Interviewer: The target is an IPExxxVDY family protein from Cloacibacterium.
Target sequence: MLKNKKIFLDLEDDEPMDIGLLRLAKKLPDHEIFFEINKINPFQFVRTDDLKIKQFCFTKFEGYHKETKNCYSIVSNKSAPLRKKTDNELFAQTEEIKFLMPKNKDVDYIIYAKDSFKDFSLILLPENIMFQIQDFSLQPNSELYKLINYYE
Starting binder sequence: SEEDEEDNEGLTEEEREQRRSAREKFREFLDDDLGPELTEETRQAAINWIVNYLQLMRANGVSKLLTERVEADLRALYAERFGQ

The predicted pose of the binder on its target:
Amino acid sequence: MLKNKKIFLDLEDDEPMDIGLLRLAKKLPDHEIFFEINKINPFQFVRTDDLKIKQFCFTKFEGYHKETKNCYSIVSNKSAPLRKKTDNELFAQTEEIKFLMPKNKDVDYIIYAKDSFKDFSLILLPENIMFQIQDFSLQPNSELYKLINYYE
Amino acid sequence: SEEDEEDNEGLTEEEREQRRSAREKFREFLDDDLGPELTEETRQAAINWIVNYLQLMRANGVSKLLTERVEADLRALYAERFGQ
Repeated sequence: MLKNKKIFLDLEDDEPMDIGLLRLAKKLPDHEIFFEINKINPFQFVRTDDLKIKQFCFTKFEGYHKETKNCYSIVSNKSAPLRKKTDNELFAQTEEIKFLMPKNKDVDYIIYAKDSFKDFSLILLPENIMFQIQDFSLQPNSELYKLINYYE
Repeated sequence: SEEDEEDNEGLTEEEREQRRSAREKFREFLDDDLGPELTEETRQAAINWIVNYLQLMRANGVSKLLTERVEADLRALYAERFGQ
């Protein structure tokens, strides 16, 4: 007899998710970056609760586009550094950093849309501090895909 | 730069750079975006600029000391342009 699980549930296909990759052309603190973004957009990105993986925290900003009902999230690719307190102070210059996309460490922020139409062209970026958004297809088996779809 | 050095006590070099950046951005806004006209519309736009910038600093956990210095700087530039 066949197991009923194999017939129905495990054949569901998850589709890849489109996200946006943001890269800075110059190093700036978050408040300056998002001030410039908010200045040229019809909506405001505001800091919300950090995205957390274990002890690592990633800054997150959320914006709501009223006309299209799109909810965008922009999250740092690089975690806040964790300072290790070691037994040896003479060599205690160690910081632990985690990346959401460790194969793409040059990416500064990741953009995704929550339960809404994904159109990153609606987000205007200041060309003097940021490169154009790179569209990226995030595979269902990645940890980031699971984090975005199941933990939010 | 004399008055700026006076007020920089307790700020790191990175914070001093952020303070200068805030002033430069506001000066550029006043000079390039608003121009010289003194109207209620331009006055309100300048106020909104300051409020929005400070709000982002606070939301991002920028130190209270730096935020207060930036607020003082931006208010001084506002007063210089609009006469209060």
Every structure and binding effect discussed here comes from computation; none has been measured at the bench.

Interviewer: The first mutation is N52Q, in the binder's second helix. What does it do?

Designer: The N52Q mutant is predicted to be beneficial, so it becomes the current lead. In the starting design, Asn52 only grazes Phe35 of the target. Gln52 keeps that light touch and adds another to the target's Gln44. Elsewhere, the binder's Lys25 gives up its packing against the target's Glu32. A likely reason for the gain is reach: glutamine carries the same amide as asparagine on a longer side chain. The contacts are slight, though, so they explain the result only in part.

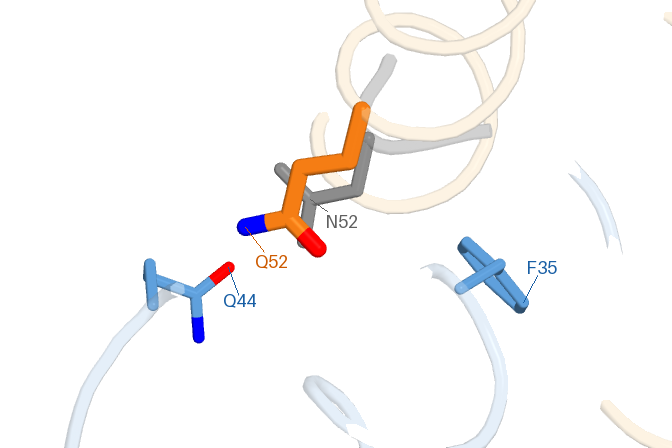
N52Q on the binder, with the old side chain in gray, the new one in orange, and the target's Phe35 and Gln44 in blue. These views use one predicted model apiece and draw its polar contacts as dashes; the text counts only contacts that most of the models share.

Interviewer: Next, with Gln52 in place, comes Y53I, one position along the same helix.

Designer: Predicted binding is greatly reduced, and the current lead stays as it is. Tyr53 lies against two target residues, His31 and Phe35. With isoleucine there, the model no longer settles on a reliable placement for the binder, so there are no new contacts to interpret. Isoleucine is greasy but has no aromatic ring, and the loss of that ring beside a histidine and a phenylalanine probably matters.

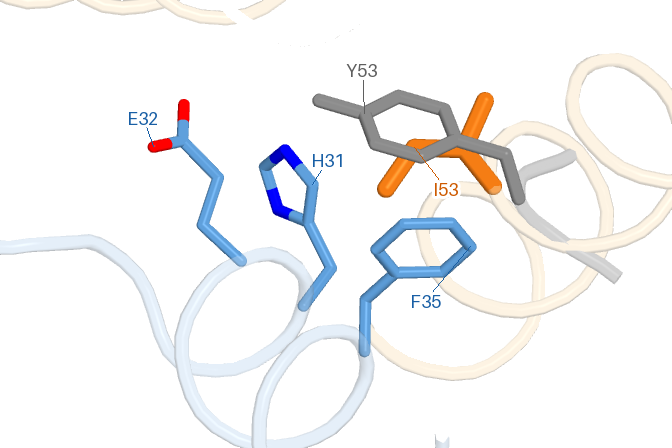
Y53I on the binder, shown with the target's His31, Glu32 and Phe35.

Interviewer: A59L is the next mutation, near the end of helix 2.

Designer: It is predicted to destabilize the complex severely, so Ala59 remains. In the current lead, the backbone of Ala59 hydrogen-bonds to the target's Arg47. The leucine mutant gives no dependable pose, which leaves the fate of that bond unknown. Leucine is much bulkier than alanine, and my inference is that there is too little room for it here.

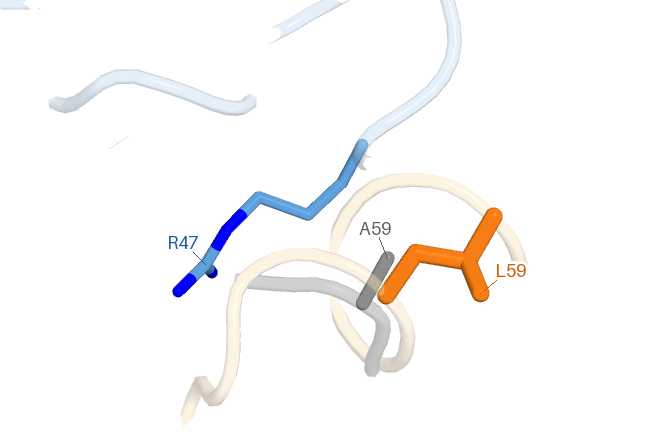
A59L on the binder, shown with the target's Arg47.

Interviewer: Now helix 1, with Q18Y.

Designer: That mutant is strongly deleterious in the predictions, and Gln18 is kept. Gln18 rests on the target's Pro29. Once tyrosine replaces it, the modelled complex loses its well-defined arrangement. Tyrosine is larger and more rigid than glutamine, so crowding is a plausible cause, but no contacts survive to confirm it.

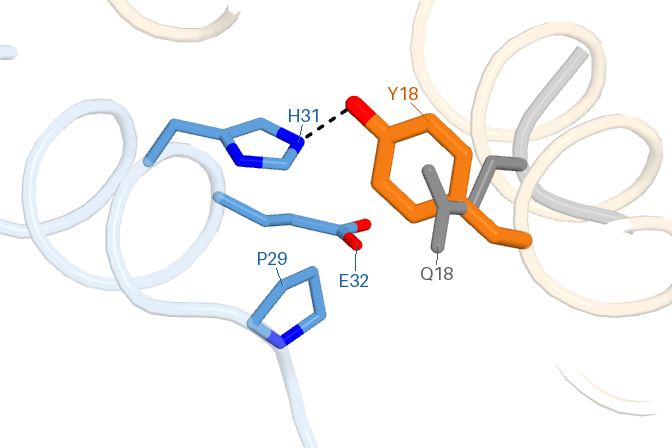
Q18Y on the binder, shown with the target's Pro29, His31 and Glu32.

Interviewer: Back at position 52, the mutation is Q52E, which swaps the new glutamine for glutamate.

Designer: The modelled interaction gets weaker, though without collapsing, and Gln52 stays in the current lead. Glu52 still brushes the target's Phe35 but loses its touch on Gln44. Lys25 regains its packing on the target's Glu32, and that evidently doesn't make up the difference. The two side chains are nearly the same size, so the added negative charge is the likely problem: it gains no positively charged partner on the target.

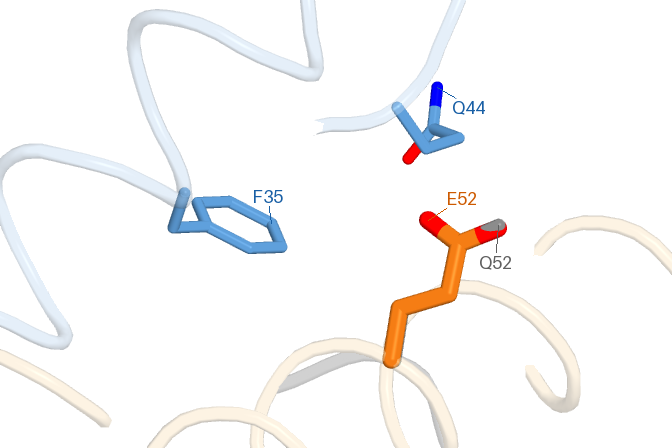
Q52E on the binder, shown with the target's Phe35 and Gln44.

Interviewer: V62N moves us into the loop that follows helix 2.

Designer: Here the predicted loss is large, and Val62 is retained. The valine packs against the target's His31. With asparagine in its place, the binder has no trustworthy position on the target. Asparagine is about as big as valine but polar, which suggests that this spot needs a nonpolar surface against the histidine.

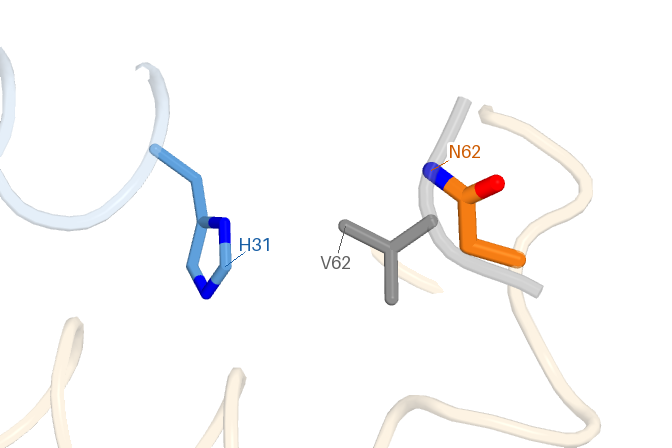
V62N, with the mutant laid onto the earlier design's pose, shown with the target's His31.

Interviewer: The next mutation is K25L, in helix 1.

Designer: Predicted binding is reduced, so the lysine stays. Lys25 forms a salt bridge with the target's Glu36. Leucine has no charge to offer, and all that remains is a faint contact with the same glutamate. The simplest reading is that a greasy side chain is a poor partner for an acidic one.

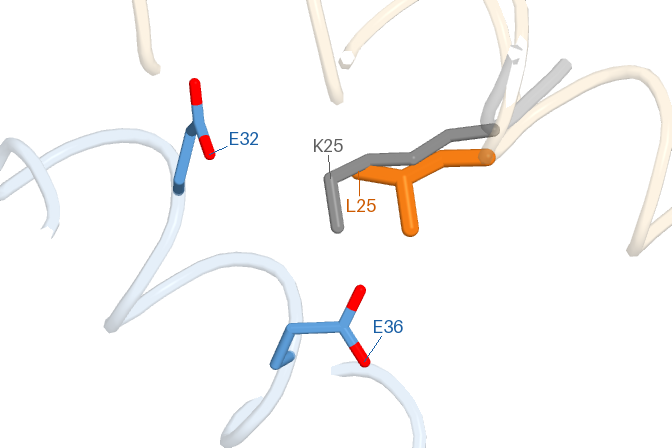
K25L on the binder, shown with the target's Glu32 and Glu36.

Interviewer: Position 59 comes up again, this time as A59G.

Designer: This one is predicted to be deleterious, but less drastically than A59L, and the current lead is unchanged. The backbone hydrogen bond to the target's Arg47 is present both before and after, so the contacts don't account for the drop. One possibility is that glycine, which is more flexible than alanine, weakens the helix itself.

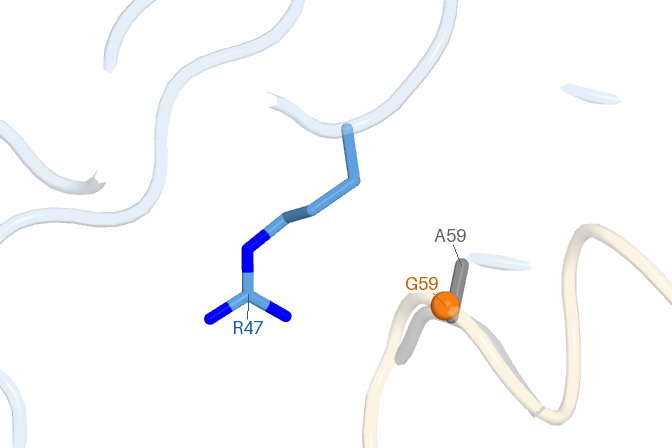
A59G on the binder, shown with the target's Arg47.

Interviewer: What about L56V, in the middle of helix 2?

Designer: The mutant is predicted to destabilize the complex, and Leu56 is kept. Leu56 packs on three target residues: His31, Phe34 and Phe35. The shorter valine holds on to His31 and Phe35 but loses Phe34. Around it, Gln18 picks up His31 and Lys25 picks up Glu32, while Ala59's backbone bond to Arg47 disappears. Valine is still nonpolar, so its smaller size is the probable weakness.

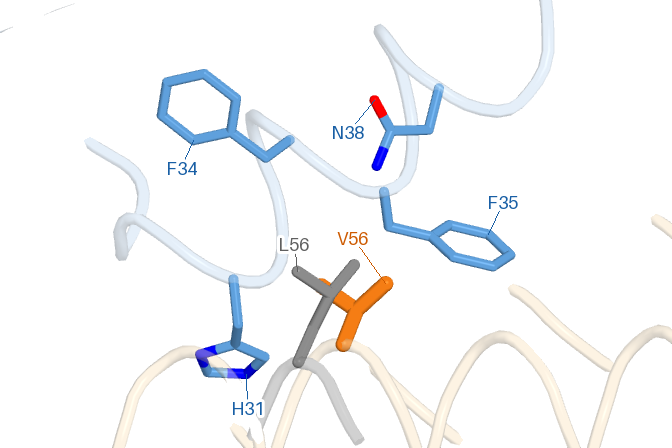
L56V on the binder, shown with the target's His31, Phe34, Phe35 and Asn38.

Interviewer: Now a double mutant: N8D in the loop before helix 1, together with N60D near the end of helix 2.

Designer: Predicted binding is improved, and both mutations carry forward into a new current lead. The contacts make this a surprising result. Asn60 packs on the target's Asp30, His31 and Phe61, whereas Asp60 has no lasting contact with the target. Position 8 has none before or after.

The binder also shifts in its modelled pose. Lys25 exchanges its salt bridge with the target's Glu36 for one with Glu32 and now packs on Phe35, and the binder's Asp33 pairs with the target's Lys39. In return, Gln18 leaves Pro29 and Ser21 loses its hydrogen bond to Glu32. The new charge pairs may help, but neither mutation can be credited on its own.

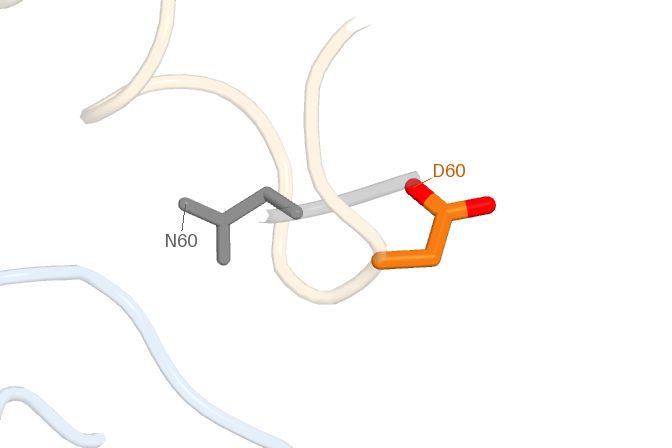
N60D, with the old binder laid onto the new pose; no target residue is close enough to be drawn.

Interviewer: On that new lead, A59E puts an acidic side chain at position 59.

Designer: It is predicted to be strongly deleterious, so alanine remains. Ala59 packs against the target's Arg47 in this pose, and an acid facing an arginine might look promising. Instead, the model loses any clear placement of the binder. Glutamate, like leucine, is much larger than alanine, so a shortage of space would fit both results.

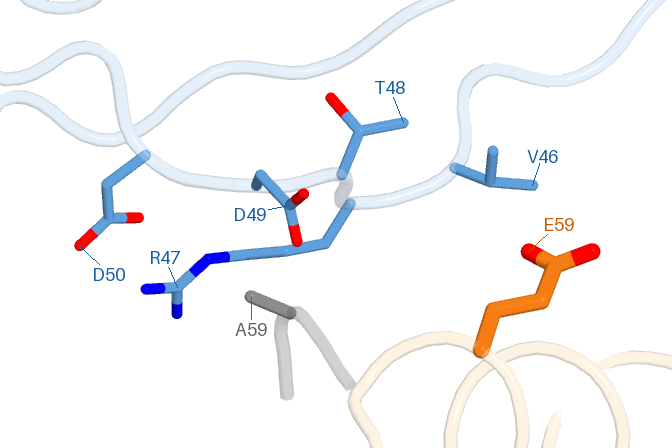
A59E, with the mutant laid onto the earlier design's pose, shown with the target's Arg47 and its neighbours Val46, Thr48, Asp49 and Asp50.

Interviewer: One residue earlier, the mutation is R58W.

Designer: The modelled interaction gets far weaker, and Arg58 stays. The contacts offer no explanation: arginine just grazes the target's Arg47, and tryptophan does the same. The change swaps a charged side chain for a large aromatic one, but how that produces so large a loss can't be seen from the interface.

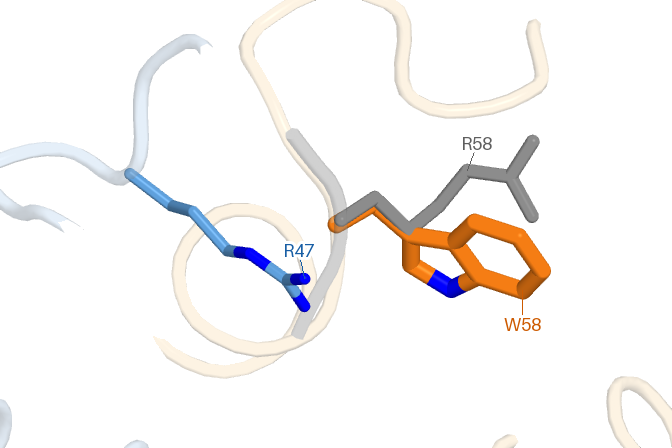
R58W on the binder, shown with the target's Arg47.

Interviewer: Another double mutant follows, W49T with Q52E, both in helix 2.

Designer: Together they are predicted to destabilize the complex badly, and neither is kept. Trp49 packs on the target's Phe35, Asn38 and Lys39, while Thr49 reaches only Phe35. Glu52 keeps a hydrogen bond to Asn38 and forms one with Gln44. Tyr53 loses its hydrogen bonds to His31 and Glu32, and Lys25 loses its salt bridge with Glu32.

Some contacts return, including Gln18 on Pro29 and Ser21's hydrogen bond to Glu32, without rescuing the mutant. Losing the broad tryptophan surface is a likely contributor, but the pair was modelled together, so the blame can't be divided.

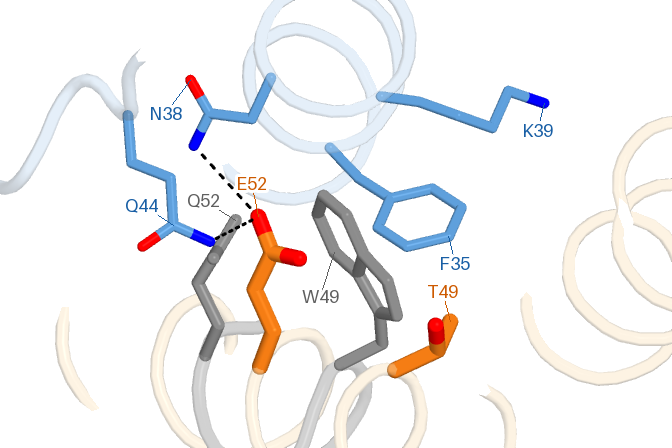
W49T and Q52E on the binder, shown with the target's Phe35, Asn38, Lys39 and Gln44.

Interviewer: Position 60 returns with D60T, replacing the aspartate of the current lead.

Designer: The mutant is predicted to be beneficial, so Thr60 enters the current lead alongside Gln52 and Asp8. Asp60 has no steady partner on the target, while Thr60 packs on Asp30, His31 and Phe61. The pose shifts again: Gln18 returns to Pro29, Ser21 to its hydrogen bond with Glu32, and Lys25 packs on Glu32. The price is Lys25's salt bridge with Glu32, its packing on Phe35, and the pairing of the binder's Asp33 with Lys39. Threonine is uncharged, so it can probably sit beside the target's Asp30 without the repulsion an aspartate would feel.

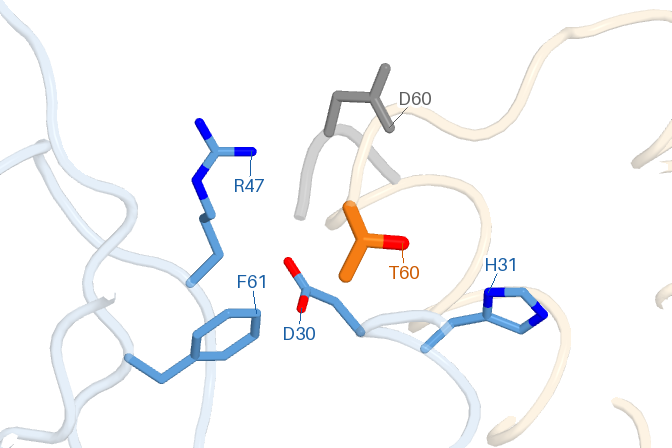
D60T, with the old binder laid onto the new pose, shown with the target's Asp30, His31, Arg47 and Phe61.

Interviewer: K25L is tried again, now on this updated lead.

Designer: Once more, predicted binding is reduced, and Lys25 stays. In this pose the lysine packs on the target's Glu32 and forms a salt bridge with Glu36. Leucine keeps only a marginal contact with Glu36. The same loss on two different backgrounds strengthens the inference that this acidic patch calls for a positive charge.

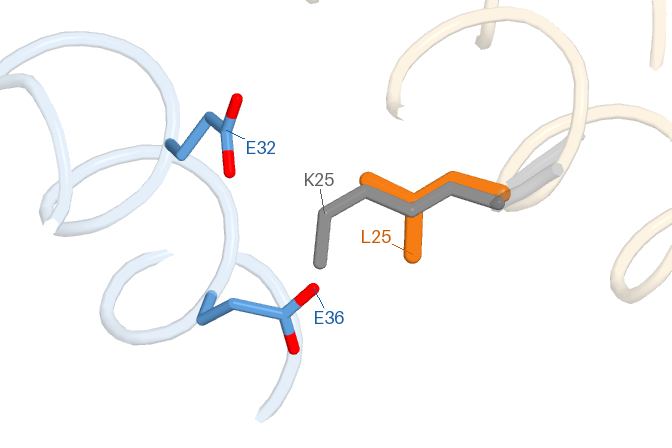
K25L on the updated binder, shown with the target's Glu32 and Glu36.

Interviewer: The next mutant pairs S21R in helix 1 with L74F in helix 3.

Designer: The pair is predicted to stabilize the complex, and both mutations join the current lead. Ser21 has a hydrogen bond to the target's Glu32. Arg21 forms a salt bridge with that glutamate and also packs on Leu28. Lys25 moves its packing from Glu32 to Phe35 and Glu36. Position 74 has no steady contact with the target as leucine or as phenylalanine. Arginine's charge opposite Glu32 is the most visible reason for the gain, but L74F was never modelled separately, so its share is unknown.

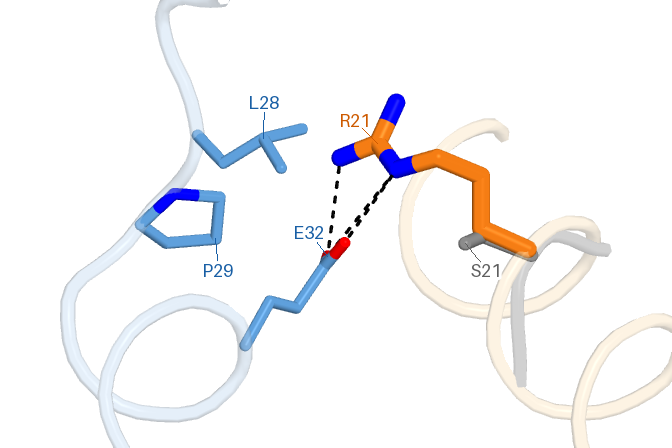
S21R on the binder, shown with the target's Leu28, Pro29 and Glu32.

Interviewer: Then there is Q18A together with L56D, one mutation in each of the first two helices.

Designer: That double mutant is predicted to be severely deleterious, and neither mutation is adopted. Gln18 packs on the target's Pro29, and Leu56 on His31, Phe34 and Phe35. With both replaced, no convincing pose emerges. A charged aspartate facing two phenylalanines is an obvious suspect, though the part played by Q18A can't be separated out.

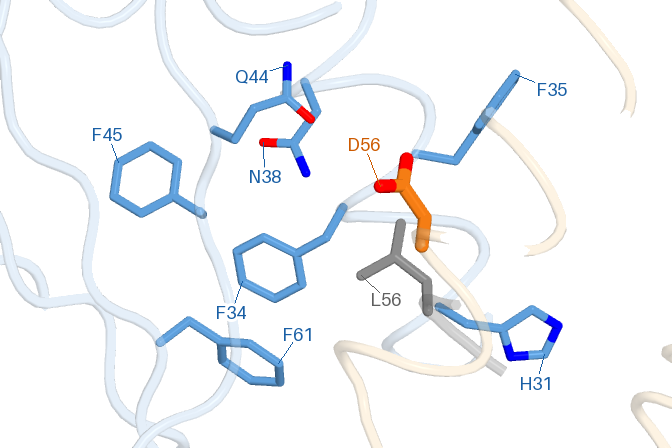
L56D on the binder, shown with the target's His31, Phe34, Phe35, Asn38, Gln44, Phe45 and Phe61.

Interviewer: And L56F, at the same helix 2 position?

Designer: Predicted binding falls sharply, so Leu56 stays. The leucine packs on His31, Phe34 and Phe35, and the phenylalanine mutant has no well-defined pose to compare with it. Phenylalanine is nonpolar too, so greasiness alone isn't enough. Since the smaller valine is also predicted to be worse, leucine's size seems to suit this site.

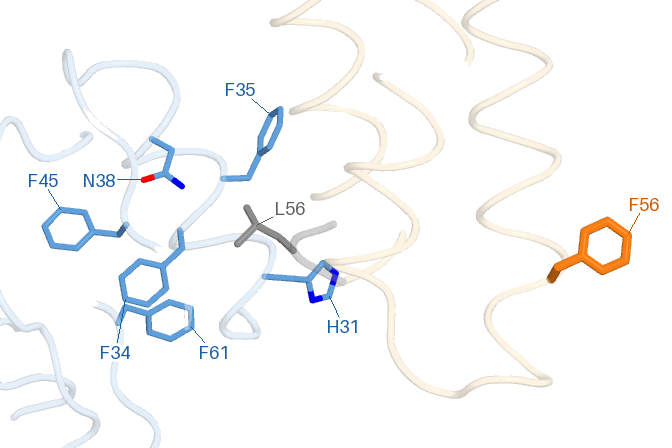
L56F, with the mutant laid onto the earlier design's pose, shown with the target's His31, Phe34, Phe35, Asn38, Phe45 and Phe61.

Interviewer: Which design stands as the overall best?

Designer: It is the lead that carries N8D, S21R, N52Q, N60T and L74F relative to the start. Its predicted binding is much better than the starting design's, and its modelled interface is confident.
Final binder sequence: SEEDEEDDEGLTEEEREQRRRAREKFREFLDDDLGPELTEETRQAAINWIVQYLQLMRATGVSKLLTERVEADFRALYAERFGQ

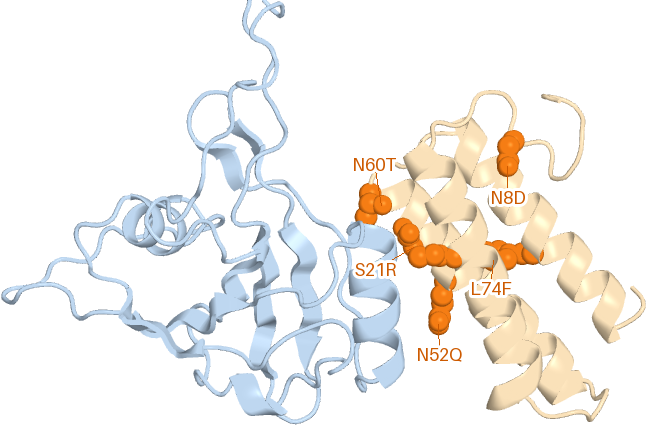
The whole final complex, with the target in pale blue, the binder in pale orange, and the side chains that differ from the start as orange spheres.

Interviewer: So what does this target want from a binder?

Designer: The predictions favor a nonpolar and aromatic core on helix 2, facing the target's His31, Phe34 and Phe35. Leu56 is the best-tested part of it: valine and phenylalanine are both predicted to be worse, and aspartate fails in a double mutant. Tyr53 appears to need its aromatic ring, although isoleucine is the only replacement tried. Trp49 probably deserves keeping, but its one test came with Q52E. Met57 also packs on His31 and was never varied. In the loop, Val62 favors a nonpolar side chain over asparagine.

Around that core, the predictions favor positive charge opposite the target's acidic residues. Lys25 pairs with Glu36, and leucine is worse there both times. Arg21 pairs with Glu32, with the caveat that it arrived alongside L74F. Lys25 also sits near the target's Lys39, a like charge that may cost something.

The edges call for restraint. Position 59 favors alanine: leucine and glutamate are much worse, and glycine is worse as well. Gln18 suits Pro29 better than tyrosine does, while alanine there was tested only with L56D. At position 52, neutral glutamine is favored over both asparagine and glutamate. At position 60, threonine is favored over aspartate, but it was never compared directly with the original asparagine, and the aspartate arrived with N8D. Arg58 is best left alone as far as tryptophan is concerned, for reasons the contacts don't reveal.

What to avoid, then, is bulk at position 59, polar or charged replacements in the greasy core, and the loss of positive charge beside Glu32 and Glu36.